# Fitting a nanobody to methylmalonyl-CoA mutase

A protein surface that mixes leucines and alanines with charged and polar side chains poses a double problem: a binder must cover the greasy parts without burying polar groups unpartnered. Here that surface is a largely helical site on the large subunit of a bacterial methylmalonyl-CoA mutase. Every structure and binding outcome below is computed, not measured.

Target sequence: MTFNQPPPYSPRVVMAKTSLDGHWRGITIVEHALREAGFEIVLLGMATRDEIMSAVIQEDPDLVGLNVGGRLDLVLSLVDEIAKLESPPPVIVGGIITPSAKRTLEALGVDAFPPGSKLTSIVEAAKRLTNFN

Starting nanobody: EVQLVESGGGLVQPGGSLRLSCAASDYDGPPVLMGWYRQAPGKGREFVAAILTDGTAPYADSVKGRFTISRDNSKNTVYLQMNSLRAEDTAVYYCAAWTVVPPPRLYWGQGTQVTVSS

Here is the predicted structure of the unmutated complex.
Amino acid sequence: MTFNQPPPYSPRVVMAKTSLDGHWRGITIVEHALREAGFEIVLLGMATRDEIMSAVIQEDPDLVGLNVGGRLDLVLSLVDEIAKLESPPPVIVGGIITPSAKRTLEALGVDAFPPGSKLTSIVEAAKRLTNFN
Amino acid sequence: EVQLVESGGGLVQPGGSLRLSCAASDYDGPPVLMGWYRQAPGKGREFVAAILTDGTAPYADSVKGRFTISRDNSKNTVYLQMNSLRAEDTAVYYCAAWTVVPPPRLYWGQGTQVTVSS
């Protein structure tokens, strides 16, 4: 099969859970879908804000994926810190997300996927945000 | 740079009410999101409430039903009405504002003390 141009690389995604109750879709189900689409995944499991930031700096990912359990404050804090980086990666968020939290995150440029979001929609967003086919 | 000026903190008895305000100035475009965080002694800063220009307002679970955030877009001023105050609401309350110019930037006020004590 032909490989297209752009360059032959796998975009890197750092993925983390921010709480014990972020069970929407399960982070491993999203991980597997992204791996099947060609992404390289660095999965932290459940991680603190500082652990997530350390991983983002160390791994220099093309995308950050967060599975949250209703902790909008933690997500807003991470978005702010990531935005201070020289080349900030885009952020997507899944899990327990109220409609008002979703609107808030989207107003800040963060794609949000509450319960019931399709896996294909999450993969499509990841491809778009990383310019990957 | 965005400047945020807070007011309205003070000492209040449990069950009492306070209203905080925060005015934004020196911005290139109106902040899309304004809100409040708080920090109790020995704890990290936690989200309280925020409000978009369209009135959409997420709240922390701990304050839902007791606190109401509102916004006057013409003055870029945000208000936090705090009712049924409890000792655990004691904290320094910080105004926060976010711009939409990518990357988004978060600005903080100086903080105003709220003390709930009998």
């Amino acid at each position: 099969m032909t490989f297209n141009q752009p360059p032959p690389y796998s975009p890197r995604v750092v993925m983390a859970k921010t709480s014990l109750d972020g069970h929407w879709r399960g982070i491993t189900i999203v991980e597997h879908a992204l791996r099947e689409a060609g992404f390289e995944i660095v999965l932290l499991g459940m991680a603190t804000r500082d652990e997530i930031m350390s991983a983002v700096i160390q791994e220099d990912p093309d995308l950050v994926g967060l599975n949250v359990g209703g902790r909008l404050d933690l997500v807003l804090s991470l978005v702010d810190e990531i935005a201070k980086l020289e080349s900030p990666p885009p952020v997507i968020v899944g899990g327990i997300i109220t409609p008002s939290a979703k609107r808030t995150l989207e107003a800040l440029g963060v794609d949000a996927f509450p319960p019931g979001s399709k896996l294909t929609s999450i993969v499509e967003a990841a491809k778009r945000l990383t310019n990957f086919n | 740079e965005v400047q945020l000026v807070e007011s309205g903190g003070g000492l209040v008895q449990p069950g009492g009410s306070l209203r905080l305000s925060c005015a934004a100035s020196d911005y290139d475009g109106p902040p899309v999101l304004m809100g409040w965080y708080r920090q109790a002694p020995g704890k990290g800063r936690e989200f309280v409430a925020a409000i978009l220009t369209d009135g959409t307002a997420p709240y922390a679970d701990s304050v839902k039903g007791r606190f109401t955030i509102s916004r006057d877009n013409s003055k870029n001023t945000v208000y936090l009405q705090m009712n049924s105050l409890r000792a655990e609401d004691t904290a320094v309350y910080y105004c926060a504002a976010w711009t939409v110019v990518p990357p988004p930037r978060l600005y903080w006020g100086q903080g105003t003390q709220v003390t709930v004590s009998s």

Numbering runs sequentially along each chain, without an antibody scheme. All mutations are in the binder, and each trial is compared with the template, the best design up to that point.

## Trial 1

Q: Good or bad for predicted binding: leucine 33 to tyrosine with proline 58 to isoleucine?

A: Very bad. In the template, Leu33 in CDR1 rests against target Thr104 and Leu108, and Pro58 in CDR2 against target Leu72, Ser100 and Thr104. The variant cannot be placed reliably; either larger side chain might crowd the interface.

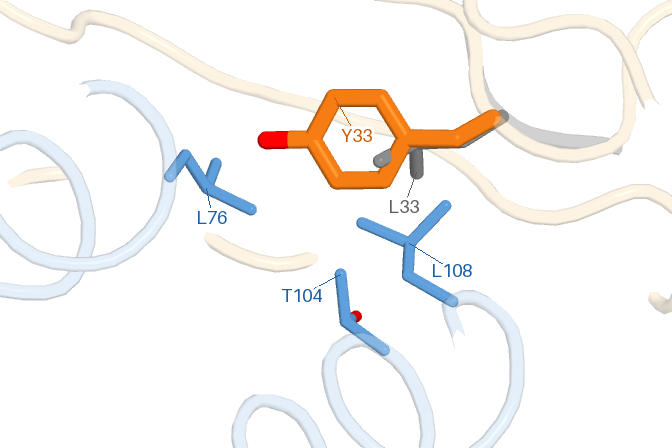
Leucine 33 to tyrosine, overlaid on the template's pose near target Leu76, Thr104 and Leu108, with the old side chain gray, the new orange and target residues blue. In every panel, a dashed line is a polar contact in that particular model; some don't hold up in repeat predictions, and the text doesn't count them.

## Trial 2

Q: Are proline 58 to leucine and tryptophan 98 to phenylalanine predicted to strengthen binding?

A: No, it appears far weaker, with no dependable pose. Trp98 in CDR3 spans target Leu76, Asp80 and Leu108. Phenylalanine offers less surface and no hydrogen-bond donor, though Leu58 could equally be responsible.

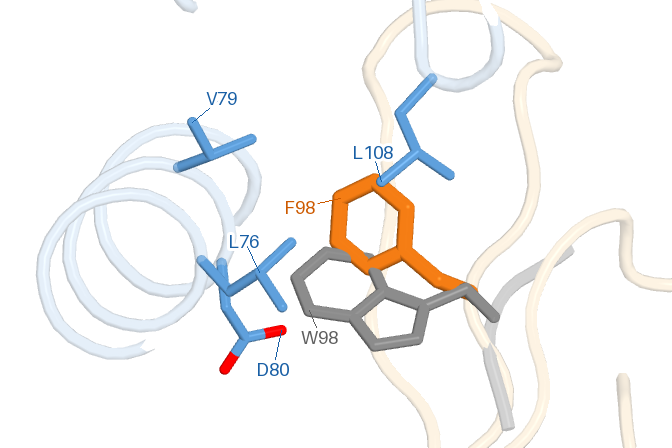
Tryptophan 98 to phenylalanine beside target Leu76, Asp80 and Leu108.

## Trial 3

Q: Is predicted binding preserved with proline 58 to lysine and arginine 105 to asparagine?

A: No, it is greatly reduced, and the pose is uncertain. Binder Arg105 has no steady target contact, so suspicion leans toward Lys58, which would bring a long, charged chain near target Leu72.

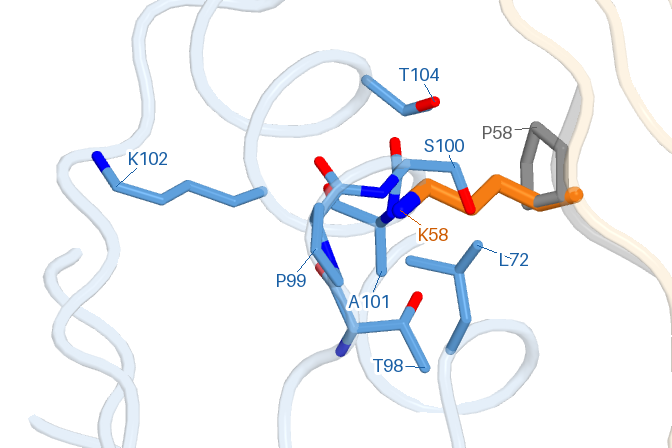
Proline 58 to lysine, overlaid near target Leu72, Ser100 and Thr104.

## Trial 4

Q: Might leucine 33 to tyrosine with proline 58 to phenylalanine make this a weaker binder?

A: Yes, it is predicted to be much weaker. Both positions adjoin target Thr104, where two aromatic rings may not fit, but no reliable pose is available to show this.

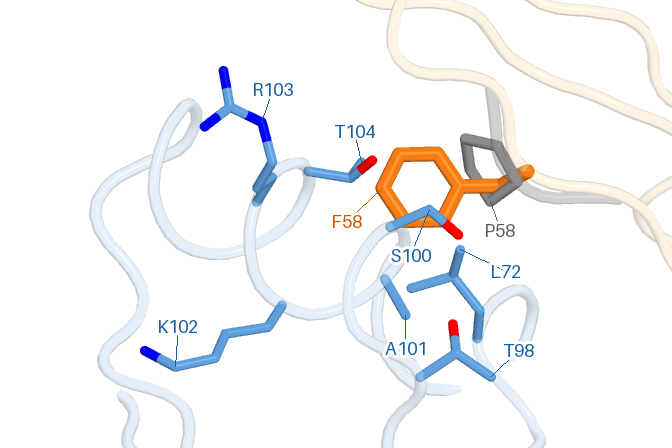
Proline 58 to phenylalanine, overlaid near target Leu72, Ser100 and Thr104.

## Trial 5

Q: Good or bad for predicted binding: leucine 33 to proline with proline 103 to aspartate?

A: Very bad, and the binder's position is unresolved. Proline at 33 may distort the backbone and lose leucine's reach. Aspartate puts a negative charge where binder Pro103, in CDR3, meets the nonpolar target Ala83.

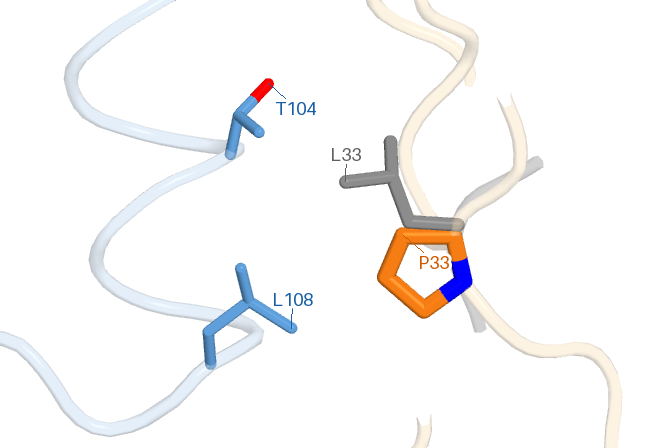
Leucine 33 to proline, overlaid near target Thr104 and Leu108.

## Trial 6

Q: Are leucine 52 to tryptophan and alanine 57 to isoleucine predicted to tighten binding?

A: No, it appears much weaker. In CDR2, Leu52 lies against target Arg103, while Ala57 only grazes target Ser100. Added bulk is a plausible problem, though the variant has no trustworthy pose.

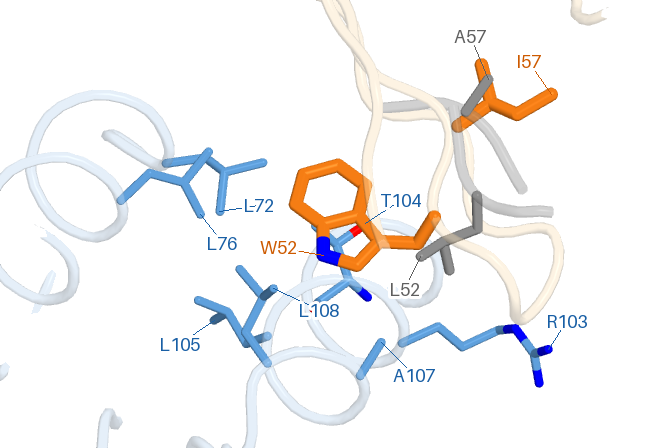
Leucine 52 to tryptophan and alanine 57 to isoleucine, overlaid near target Arg103, Thr104 and Ala107.

## Trial 7

Q: Is predicted binding preserved with proline 58 to asparagine and proline 103 to arginine?

A: Preserved and greatly improved. Asn58 keeps proline's contact with target Leu72 and Ser100, and adds hydrogen bonds to Ser100, Thr104 and the backbone of Ser100 and Ala101. Its compact amide can both donate and accept, which probably suits this polar spot.

Binder Arg103 goes beyond simple packing, hydrogen-bonding to the backbone of target Ala83 and Leu85 and lying against Pro88. Arginine's donors suit the free carbonyls typical of a helix end. Elsewhere, binder Val100 gains target Leu108, while framework Phe47 loses target Leu72 and Leu76. The mutations share the credit, and both enter the template.

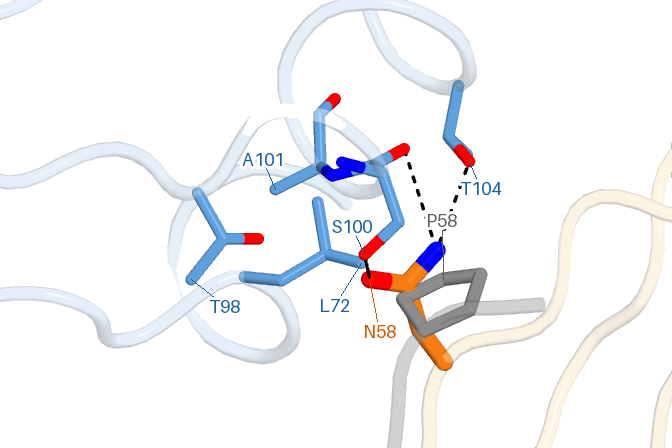
Proline 58 to asparagine beside target Leu72, Ser100, Ala101 and Thr104.

## Trial 8

Q: Would leucine 33 to arginine with threonine 56 to serine weaken binding?

A: Yes, sharply in the prediction, which settles on no pose. Leu33 now touches target Leu76 and Thr104, a poor place to bury a charge. Thr56 in CDR2 contacts target Ser100 and hydrogen-bonds to target Arg103; serine keeps the hydroxyl but loses a methyl group.

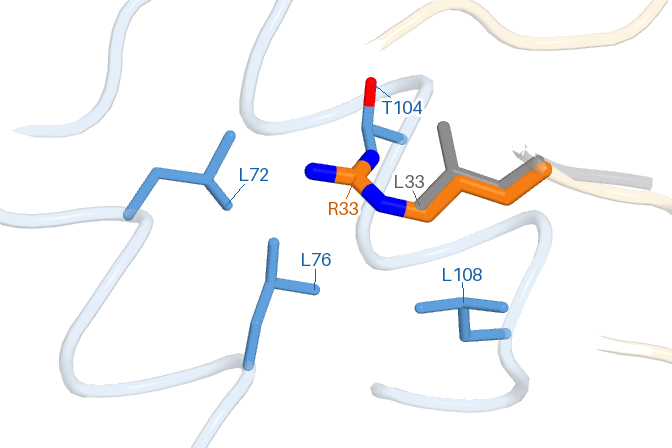
Leucine 33 to arginine, overlaid near target Leu76, Thr104 and Leu108.

## Trial 9

Q: Good or bad for predicted binding: leucine 52 to arginine with leucine 106 to isoleucine?

A: Very bad, with no reliable placement. Leu52 now covers target Arg103, Thr104 and Ala107, so arginine there could meet a like charge. Isoleucine may also disturb the contact between Leu106 in CDR3 and target Asp80.

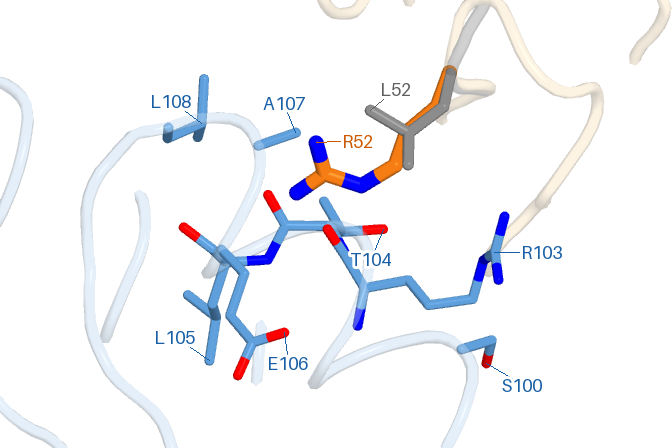
Leucine 52 to arginine, overlaid near target Arg103, Thr104 and Ala107.

## Trial 10

Q: Are valine 32 to isoleucine and aspartate 54 to serine predicted to strengthen binding?

A: No, it appears far weaker, and the pose is doubtful. Val32 in CDR1 only brushes target Ala107 and Leu108. Asp54 in CDR2 forms a salt bridge with target Arg103, which neutral serine cannot, making that the likelier loss.

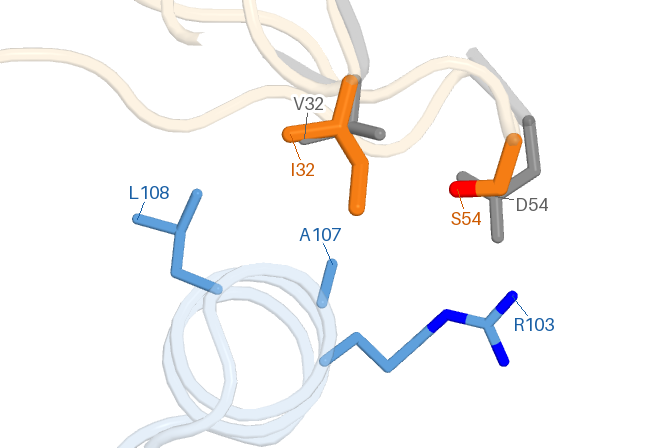
Aspartate 54 to serine and valine 32 to isoleucine, overlaid near target Arg103, Ala107 and Leu108.

## Trial 11

Q: Does predicted binding survive leucine 52 to phenylalanine with alanine 57 to glutamate?

A: No, it falls steeply. A rigid ring may fit less well than leucine against target Arg103, Thr104 and Ala107, and glutamate adds charge near target Ser100. Without a credible pose, the cause stays open.

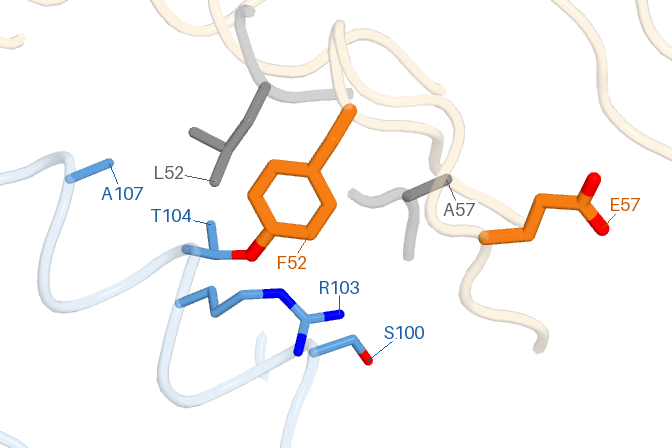
Leucine 52 to phenylalanine and alanine 57 to glutamate beside target Ser100, Arg103, Thr104 and Ala107.

## Trial 12

Q: Might aspartate 54 to tyrosine with arginine 103 to glutamate make this a weaker binder?

A: Yes, far weaker as modelled, and not reliably placed. Tyrosine gives up the salt bridge to target Arg103. At binder position 103, glutamate cannot donate arginine's hydrogen bonds to the backbone of target Ala83 and Leu85.

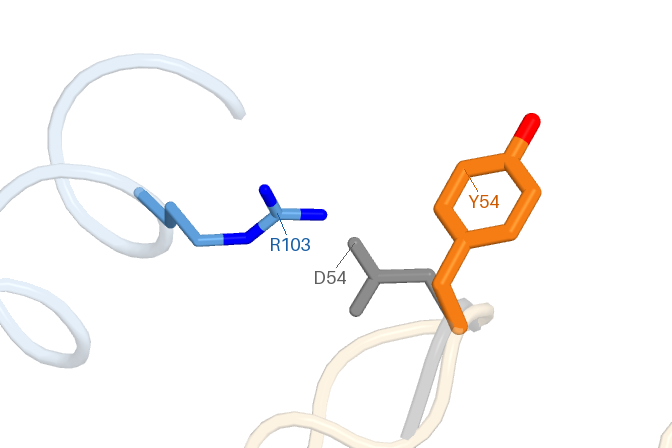
Aspartate 54 to tyrosine, overlaid near target Arg103.

## Trial 13

Q: Good or bad for predicted binding: valine 32 to isoleucine with threonine 56 to leucine?

A: Bad. Ile32, like valine, only skims target Ala107 and Leu108. Leu56 still contacts target Ser100 and Arg103 but loses threonine's hydrogen bond to the latter, which probably explains the drop. That Ile32 allows a pose here adds to the case against Ser54 in trial 10.

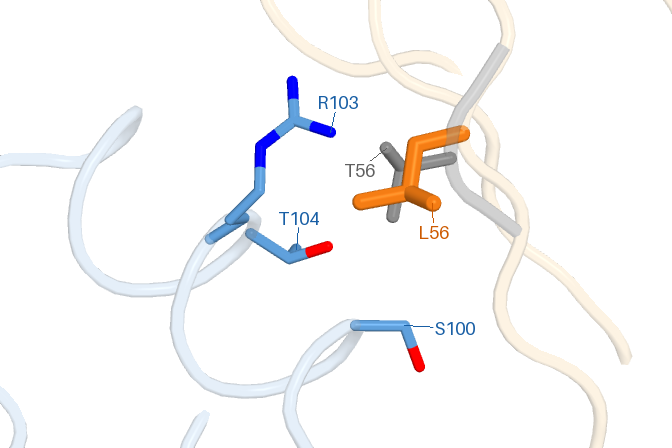
Threonine 56 to leucine beside target Ser100, Arg103 and Thr104.

## Trial 14

Q: Are leucine 33 to isoleucine and aspartate 54 to phenylalanine predicted to tighten binding?

A: No, it appears much weaker, with an unresolved pose. Isoleucine changes the shape facing target Leu76 and Thr104, and phenylalanine removes the charge paired with target Arg103. Every variant lacking Asp54 fares poorly, though each carries a second mutation.

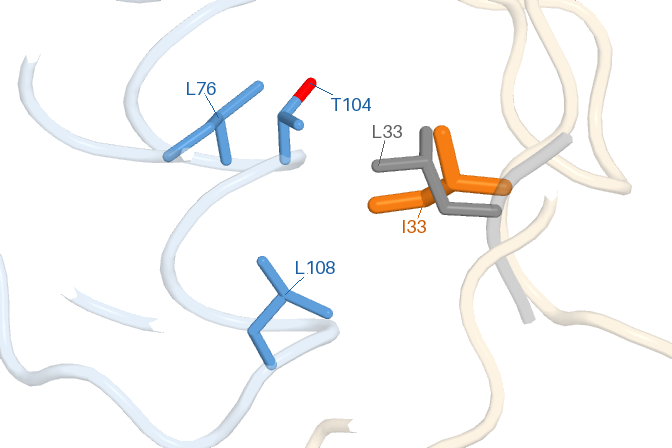
Leucine 33 to isoleucine, overlaid near target Leu76, Thr104 and Leu108.

## Trial 15

Q: Is predicted binding preserved with proline 104 to tryptophan and leucine 106 to arginine?

A: Preserved and improved. Pro104 in CDR3 hardly reaches target Ala83 and Leu108; tryptophan covers both, extends to Leu76, Val79 and Asp80, and hydrogen-bonds to Asp80. Arg106 keeps leucine's contact with that aspartate and adds a salt bridge.

Binder Trp98 also gains a hydrogen bond to target Asp80 while losing Leu108, and binder Val32 settles against target Ala107 and Leu108. Better pairing of Asp80 and wider nonpolar cover may both contribute. Both mutations join the template.

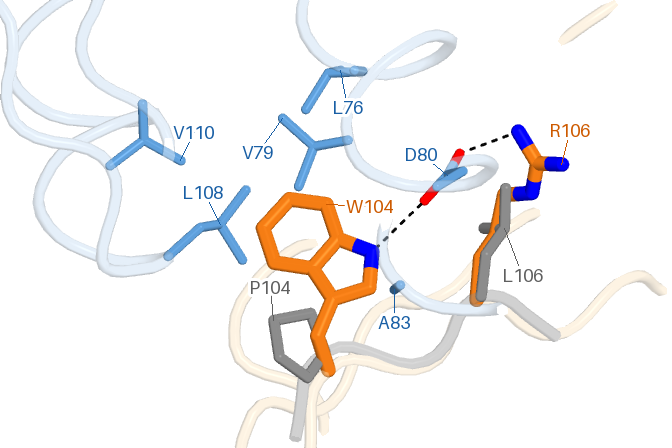
Proline 104 to tryptophan and leucine 106 to arginine beside target Leu76, Val79, Asp80, Ala83 and Leu108.

## Trial 16

Q: Would tryptophan 104 to leucine with arginine 106 to lysine weaken binding?

A: Yes, greatly in the prediction, and the pose changes. Binder Leu104 still touches target Leu76, Val79, Asp80 and Leu108, but loses Ala83 and the hydrogen bond to Asp80. Lys106, though positive, has no steady target contact, so the salt bridge is gone too.

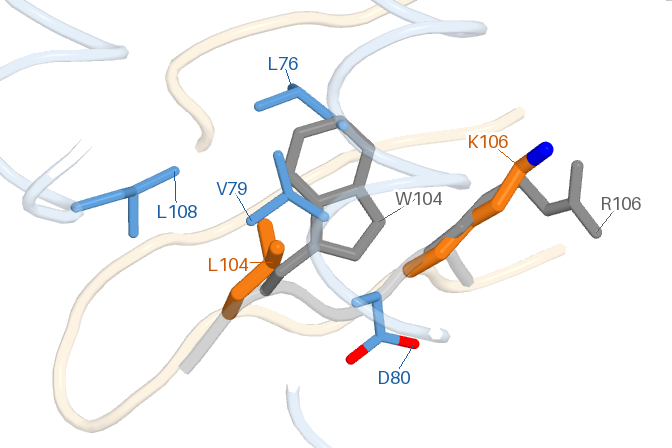
Tryptophan 104 to leucine and arginine 106 to lysine near target Asp80 and Leu108, with the old binder overlaid on the new pose.

## Trial 17

Q: Good or bad for predicted binding: threonine 99 to valine with tryptophan 104 to leucine?

A: Good, and both mutations are kept. Neither threonine nor valine at CDR3 position 99 steadily touches the target, and binder Leu104 retains only target Ala83 and Leu108. Binder Phe47 regains target Leu76, and binder Trp98 nestles against Asp80 and Leu108, while Val32 and Leu33 give up some packing.

These contacts do not clearly explain the gain. Since leucine can serve at 104, losing Arg106 is the likelier cause of the drop in trial 16, although Val99 also differs between the variants.

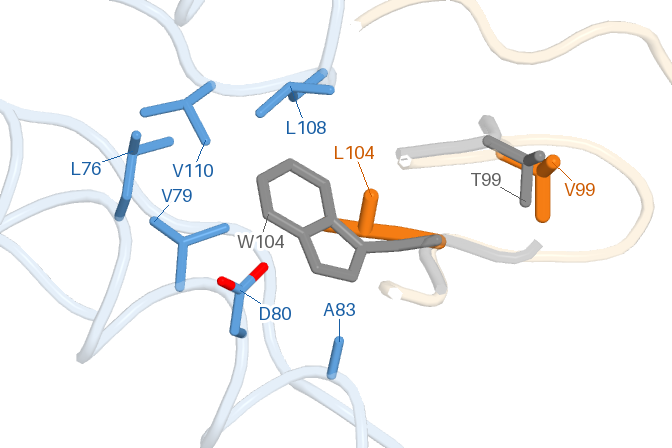
Tryptophan 104 to leucine and threonine 99 to valine, shown with target Asp80, Ala83 and Leu108.

## The resulting design

The best design overall comes from trial 17: EVQLVESGGGLVQPGGSLRLSCAASDYDGPPVLMGWYRQAPGKGREFVAAILTDGTANYADSVKGRFTISRDNSKNTVYLQMNSLRAEDTAVYYCAAWVVVPRLRRYWGQGTQVTVSS

It differs from the start by Asn58, Val99, Arg103, Leu104 and Arg106, and is predicted to bind far better, with a confidently modelled interface.

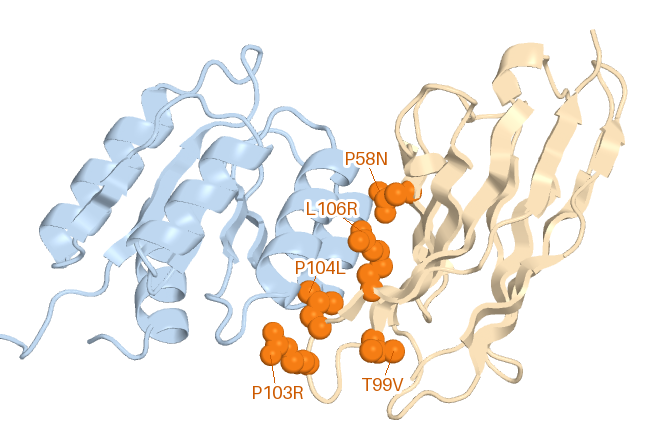
The whole final complex, with the target pale blue, the binder pale orange and side chains that differ from the start as orange spheres.

## What this target wants

The predictions favor a nonpolar center: binder Leu33, Phe47, Leu52, Trp98, Val100 and Leu104 together cover target Leu76, Ala83, Thr104, Ala107 and Leu108. Around it, they favor matched polar partners. Binder Asn58 hydrogen-bonds around target Ser100, Asp54 and Thr56 hold target Arg103, and binder Arg103 reaches the backbone of target Ala83, Leu85 and Glu86. Binder Trp98 and Arg106 engage target Asp80, although Arg106 also lies near the like-charged target Lys84.

They disfavor replacing binder Leu33 or Leu52, removing the charge at 54 or the hydroxyl at 56, larger hydrophobic residues or lysine at 58, acids at 103 and lysine at 106. Because every mutation comes paired with another, these preferences remain inferences.